A phenylalanine on one of the target's helices marks this site, with small nonpolar side chains beside it and charged ones close by. The target is a cytochrome c-type biogenesis protein H TPR domain-containing protein from Verrucomicrobiota, possibly a single domain of it, and the binder is an 85-residue minibinder. Every structure and binding effect described here is predicted by computation, and none has been measured.

Target sequence: MDMECMLNDAVFAFTLGEDQKAKELLCEILEQDSKNFEAWRALSEVHLALNQADEAEQACLRALELQPKDLTSVVSLARILVRKGDKDGAEEASAKARILGWKEELAEDS

Starting binder: SSIVRRFKEILKQVLFSVNEIDRAISKDSSEALYIADHVLIAIGEFFRQLSEEELEELRKNSSDLFALLLLYRYVKDVRRELREQ

The two are predicted to dock like this:
């Protein structure tokens, strides 16, 4: 409950451009629950917006350890790797995102 | 429910549009800006149409809502940067 409220506050602060506040709230959540997928996913985007691409990649990889098939996180990874100049890694992540999206479409059609 | 299904559909469309923006950004920035503008319009139209009951139902599916909000922030940033060029 309190942690869900903090997560909500962090994501909304981020959408309002309060990036440092969002980062602090997310880091506090992860100190209490290092396996919080939502906090890792949001933190990767906050780091990227702050131009902290190495930290963004590490947070994104933590989110993907928890939910390896999360399409949003795979797309984020591709964007982060472009920012870092890792062209091959970015192409690999983009290909994975296309495959995951295609599998999701087929599962919904059955 | 039907609102959760429609929300998942717009989230998927936004995710694929973000991929299109990323591929266009260095090659054809006018195309990237066009896509970014339309994504933001689509998100706004979707939320503008929601009743309070529908909004509350979406809050119960908070993971997808957070995903959309994170993407929304990204698309706003891209649009701003492209317009400043």

That phenylalanine is target Phe14, and the binder's helix 4 lies against it and its neighbours. Binder helix 1 covers a second surface, running from target Leu71 and Val75 towards Glu108. Each variant alters the binder and is compared with the incumbent, the best design up to that point.

The first variant is Asn19→Met + Arg23→Met, in helix 1. Asn19 only grazes target Val75, and Arg23 sits near the like charge of target Arg98. Predicted affinity rises, and this becomes the incumbent. Met19 packs against target Val75, Ser94 and Ala97, Met23 just brushes Arg98, and binder Phe16 gains contact with target Leu71, Ala97 and Arg98. Covering a largely nonpolar patch and removing a repulsion could both contribute.

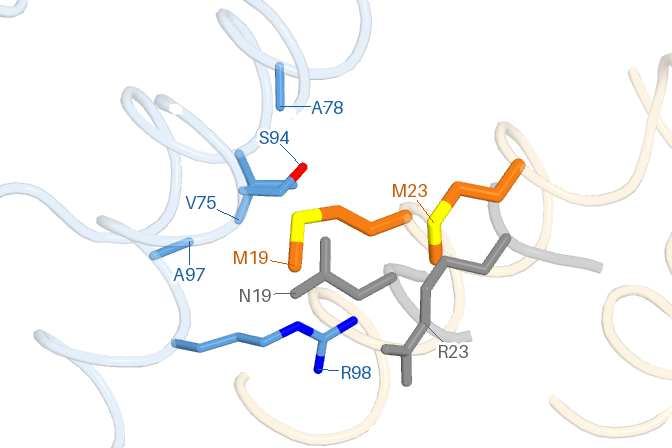
Asn19→Met + Arg23→Met near target Val75, Ser94, Ala97 and Arg98, with old side chains gray, new ones orange and target residues blue. The close-ups each come from a single predicted structure, whose polar contacts are dashed; the text goes by what most predictions agree on, which may be fewer bonds.

Met19→Asp + Phe66→Met alters that methionine and a helix 4 ring resting on target Leu7, Asn8 and Val11. Predicted affinity falls steeply. Asp19 scarcely reaches target Arg98, Met66 trades Asn8 for Glu38, and the salt bridge from binder Asp22 to target Arg79 disappears. A short, charged side chain probably cannot replace methionine's packing, though losing the ring may matter too.

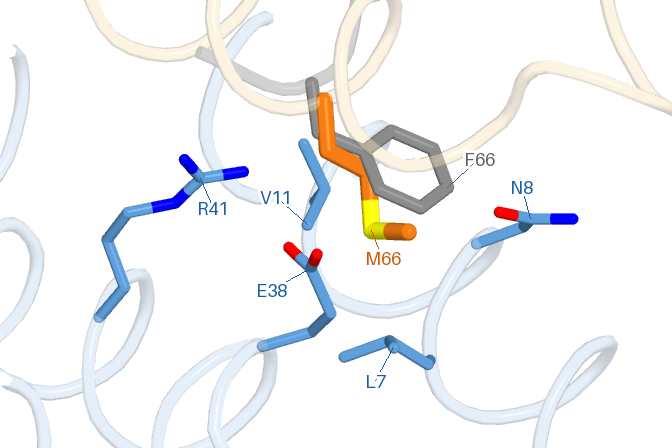
Phe66→Met beside target Leu7, Asn8, Val11 and Glu38.

In Leu69→Phe + Arg73→Tyr, the leucine starts out against target Val11, Phe12 and Thr15. The arginine packs on target Phe14, hydrogen-bonds to its backbone and forms a salt bridge with target Asp19. The pair is predicted to be severely damaging. Phe69 finds no stable partner, and Tyr73 touches only Thr15. Tyrosine cannot supply arginine's positive charge, and the rigid rings seem to fit poorly here.

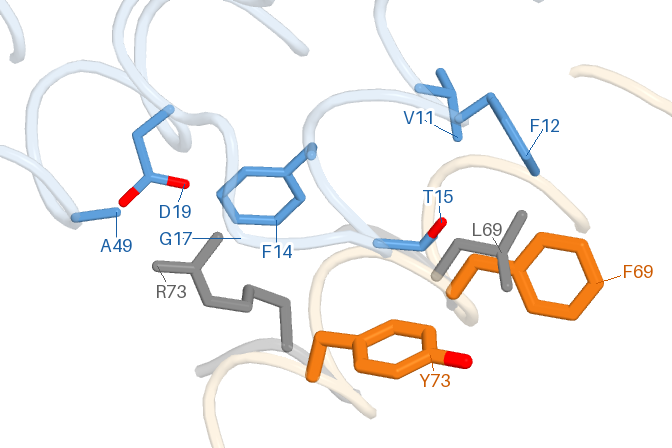
Leu69→Phe + Arg73→Tyr around target Val11, Phe12, Phe14, Thr15 and Asp19.

Ala67→His + Tyr74→Gln replaces helix 4 residues that lie on target Thr72 and Arg79, respectively. The result is a large fall in predicted affinity. His67 touches target Arg41, Glu45 and Thr72, and Gln74 hydrogen-bonds to Glu45, but binder Ser63 loses a hydrogen bond to Arg41 and binder Leu69 leaves target Phe12. New polar contacts may not repay the cost of shedding water and disturbing the neighbours.

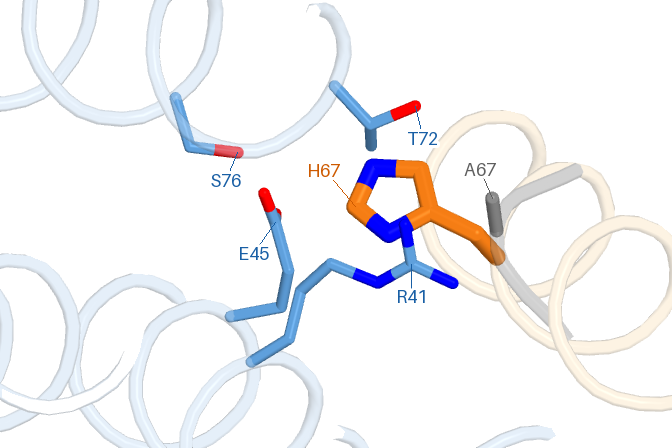
Ala67→His among target Arg41, Glu45 and Thr72.

Back in helix 1, Leu11→Arg + Phe16→Leu pairs a residue lacking steady target contact with the ring that lies on target Leu71, Ala97 and Arg98. Predicted affinity falls. Arg11 forms a salt bridge with target Glu104, while Leu16 holds no lasting contact. Leucine is probably too small to span the surface that the ring covers.

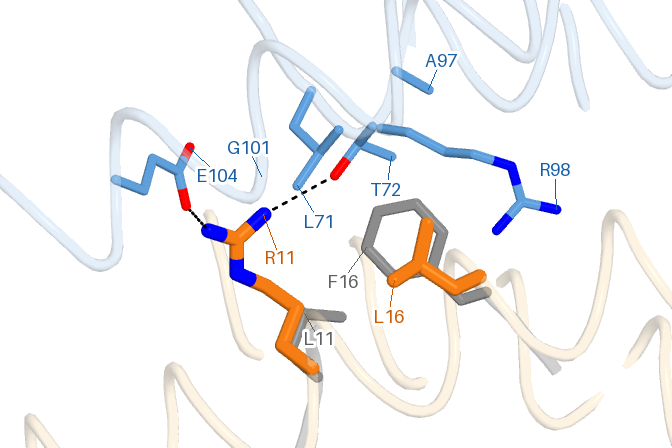
Leu11→Arg + Phe16→Leu facing target Leu71, Ala97, Arg98 and Glu104.

Phe16→Leu + Val75→Ala removes the same ring, this time with a helix 4 valine that has no regular partner on the target. This too is predicted to be damaging. Neither new side chain keeps a contact. The change shared with the previous variant points to the loss of Phe16, although it is never tested alone.

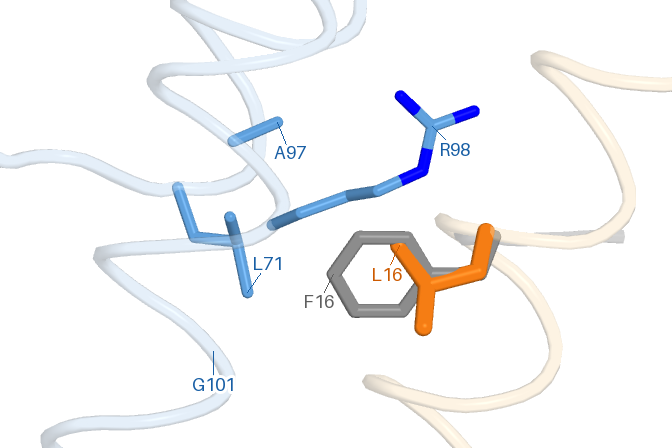
Phe16→Leu opposite target Leu71, Ala97 and Arg98.

Leu15→His + Arg73→Asn involves both helices: Leu15 packs on target Leu71, Thr72 and Val75, and Arg73 engages target Phe14 and Asp19. Predicted affinity drops sharply. The binder shifts, His15 hydrogen-bonds to Thr72 and keeps Leu71 but loses Val75, and Asn73 has no steady partner. Asparagine likely lacks the reach and charge needed, while histidine brings polarity to a mostly nonpolar spot.

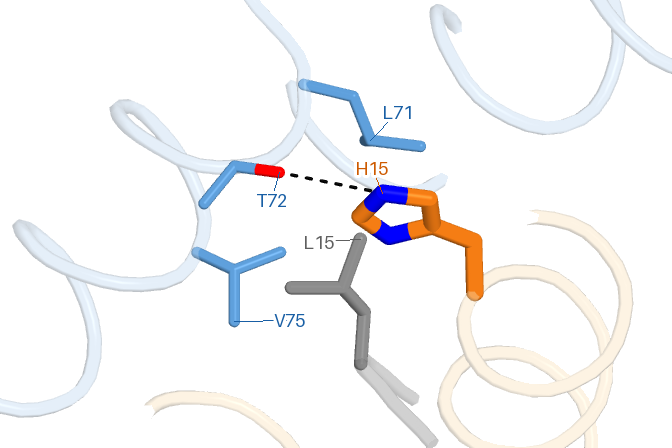
Leu15→His against target Leu71, Thr72 and Val75.

With Met19→Arg + Leu70→Arg, charges replace the methionine on target Val75, Ser94 and Ala97 and the helix 4 leucine on target Phe14, Ala42 and Glu45. The predicted loss of affinity is large. No reliable binding arrangement emerges, so there are no new contacts to read. Burying charges near target arginines is a plausible cause.

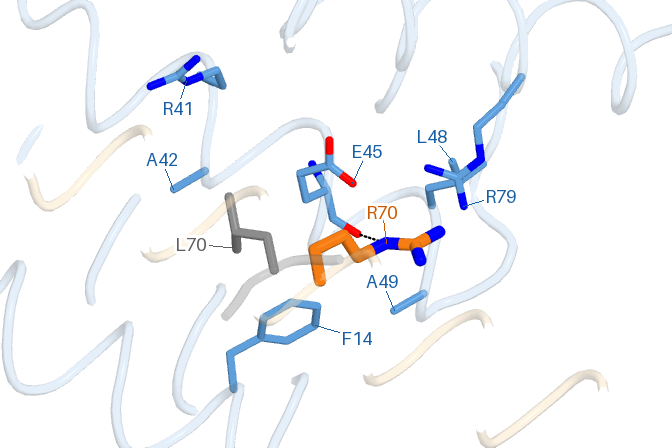
Leu70→Arg with target Phe14, Arg41, Ala42 and Glu45.

Phe16→Leu + Leu70→Val shrinks the ring over target Leu71, Ala97 and Arg98 and the leucine over target Phe14, Ala42 and Glu45. Together they are predicted to be highly damaging. The binder moves, Leu16 merely skims Ala97 and Arg98, and Val70 no longer reaches Ala42. Both helices appear to lose useful packing.

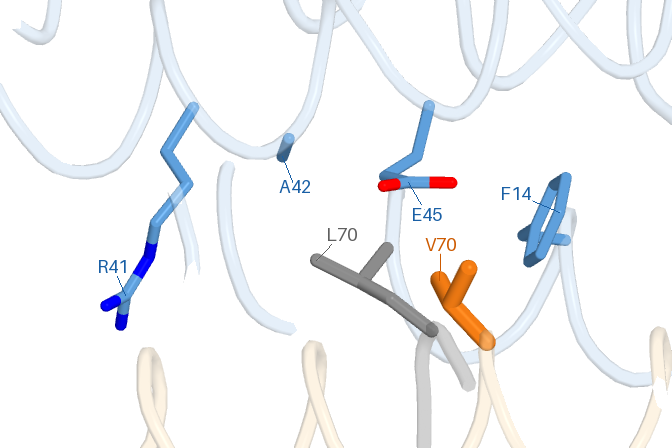
Leu70→Val beside target Phe14, Ala42 and Glu45.

Next comes Phe16→Gln + Ala67→Leu, at the ring on target Leu71, Ala97 and Arg98 and the alanine on target Thr72. Predicted affinity falls a long way. The complex cannot be modelled with confidence, so any explanation is tentative: glutamine is a polar substitute for an aromatic ring, and leucine may crowd Thr72.

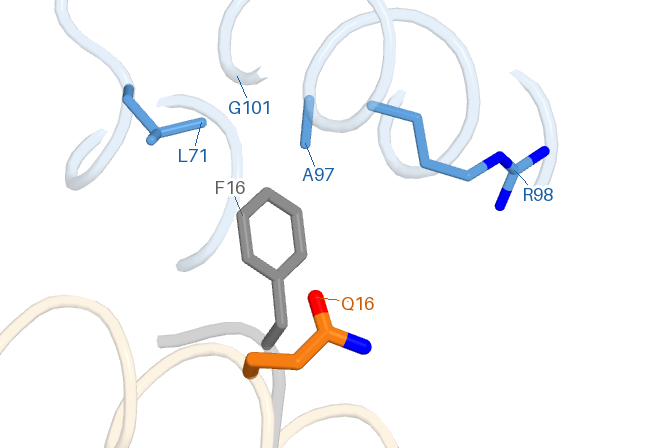
Phe16→Gln near target Leu71, Ala97 and Arg98.

Ser17→Lys + Leu70→Val combines a helix 1 serine that makes no steady target contact with the leucine on target Phe14, Ala42 and Glu45. A steep fall in predicted affinity follows. Lys17 also stays unengaged, Val70 misses Ala42, and binder Leu69 loses target Val11 and Phe12. Valine is the likelier culprit, being shorter and less suited to a helix.

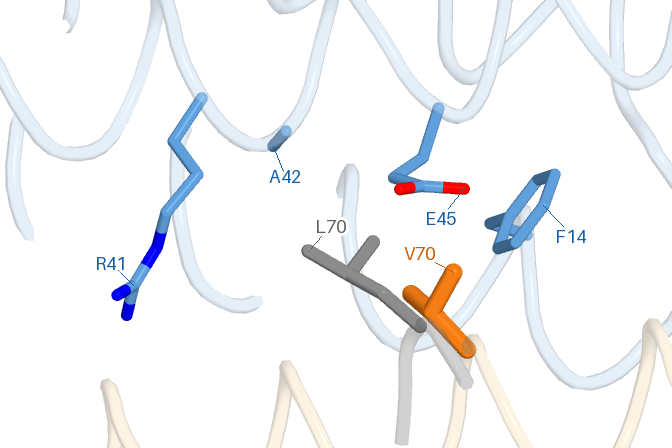
Leu70→Val with target Phe14, Arg41, Ala42 and Glu45.

Lys8→Arg + Met19→Asn swaps a helix 1 lysine with no regular target partner and restores the starting residue where methionine covers target Val75, Ser94 and Ala97. Predicted affinity falls. Arg8 gains nothing, Asn19 only grazes target Arg98, and binder Phe16 loses the contacts it acquired in the first variant. This suggests that Met19 both packs directly and helps seat the ring.

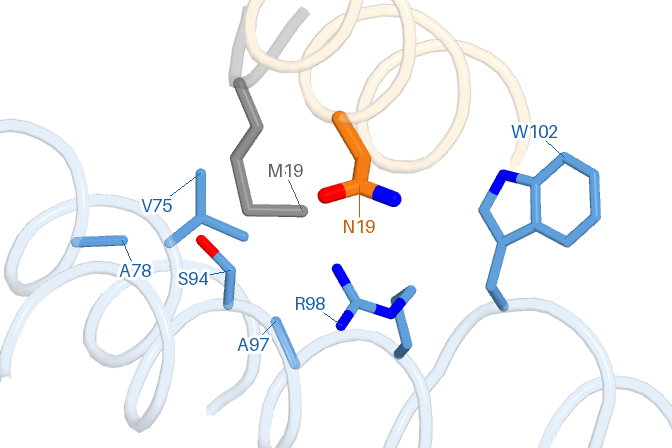
Met19→Asn near target Val75, Ser94, Ala97 and Arg98.

Ala67→Asp + Tyr74→Trp revisits the residues on target Thr72 and Arg79. The combination is predicted to be damaging. Asp67 forms a salt bridge with target Arg41 and a hydrogen bond to Thr72, but it also approaches the like charge of target Asp70. Trp74 still lies on Arg79, which loses its salt bridge to binder Asp22. The repulsion and the lost bridge may outweigh the gains.

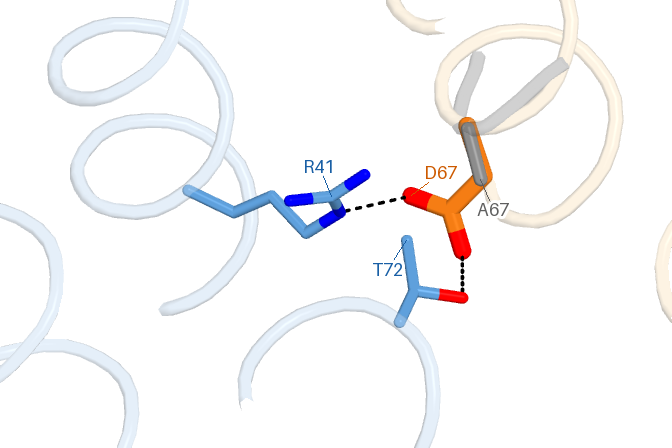
Ala67→Asp between target Arg41 and Thr72.

Ala67→Val + Leu70→Pro changes the alanine on target Thr72 and the leucine on target Phe14, Ala42 and Glu45. Predicted affinity falls heavily. Val67 keeps Thr72, Pro70 retains only Phe14, and binder Phe66 loses target Leu7. Proline has little reach and no backbone NH, so it may both leave a gap and distort the helix.

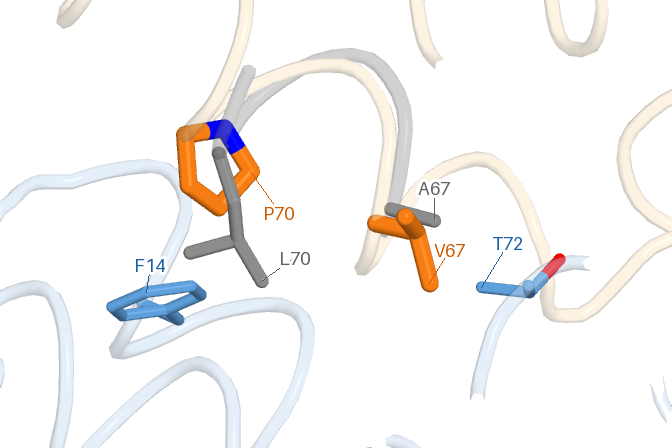
Ala67→Val + Leu70→Pro by target Thr72 and Phe14, with the old binder laid onto the new pose.

Ala67→Pro + Leu70→Met takes up the same two residues, with the same starting contacts. It is predicted to be advantageous and becomes the incumbent. Pro67 stays on target Thr72, while Met70 keeps target Phe14, Ala42 and Glu45 and adds Val11, although binder Leu69 leaves target Phe12. A long, flexible, uncharged side chain may fill this space better. Proline may be tolerated at 67 because it lies nearer the start of the helix, but its own contribution is unknown.

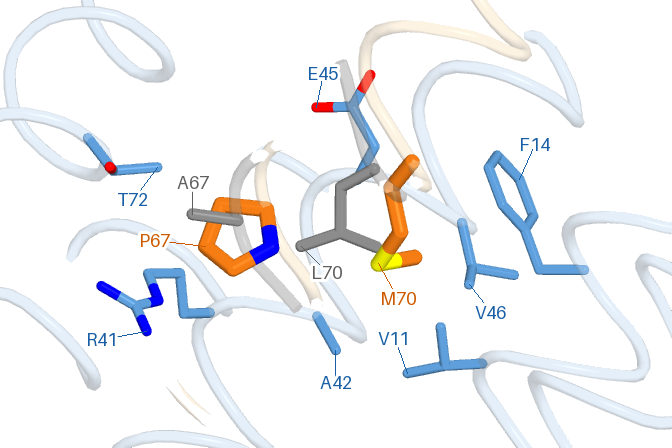
Ala67→Pro + Leu70→Met against target Val11, Phe14, Ala42, Glu45 and Thr72.

In Lys12→Arg + Ser62→Leu, the helix 1 lysine currently hydrogen-bonds to the backbone of target Gly101 and pairs with target Glu105, while the helix 4 serine has no steady partner. Predicted affinity rises, making this the incumbent. Arg12 packs on target Leu71 and forms salt bridges with Glu104, Glu105 and Glu108, and Leu62 lightly touches target Asn8 and Phe12. Arginine's broad charged group seems well suited to the acidic cluster, though the two changes are not separated.

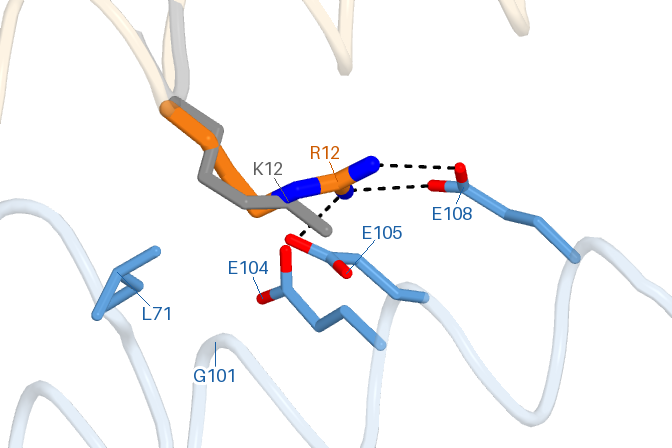
Lys12→Arg beside target Leu71, Gly101, Glu104, Glu105 and Glu108.

This design is the best overall, carrying Lys12→Arg + Asn19→Met + Arg23→Met + Ser62→Leu + Ala67→Pro + Leu70→Met. Its predicted affinity is far above that of the starting binder, and its interface is modelled with confidence.

Final binder: SSIVRRFKEILRQVLFSVMEIDMAISKDSSEALYIADHVLIAIGEFFRQLSEEELEELRKNLSDLFPLLMLYRYVKDVRRELREQ

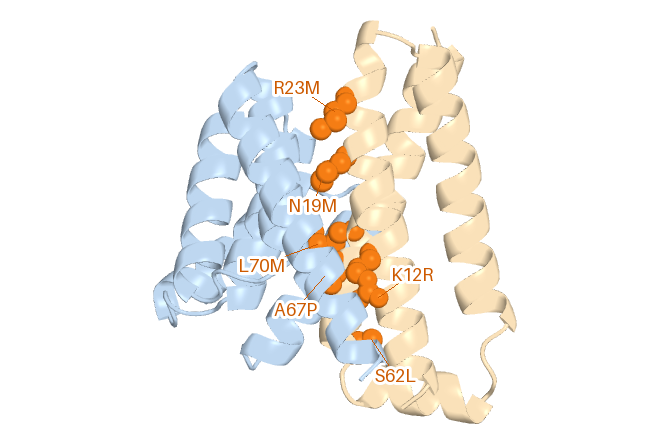
The whole final complex, with the target pale blue, the binder pale orange and side chains that differ from the start shown as orange spheres.

For this target, the predictions favor substantial nonpolar side chains on both binder helices, flanked by well-matched charges. On helix 1, that means leucine at 15 against target Leu71, Thr72 and Val75, an aromatic ring at 16 over target Ala97 and Arg98, and methionine at 19 on target Val75. Arginine at 12 suits the target's glutamate cluster, Asp22 pairs with target Arg79, and a neutral residue at 23 avoids repelling target Arg98.

On helix 4, they favor phenylalanine at 66 on target Leu7 and Val11, a compact residue such as proline or alanine at 67, and methionine at 70 against target Phe14 and Ala42. Arginine at 73 serves both Phe14 and target Asp19. Since the changes all come in pairs, these preferences remain inferences. The models argue against polar or charged residues at 19, giving up the ring at 16, valine, proline or arginine at 70, replacing Arg73, and trading established packing for a new hydrogen bond or salt bridge.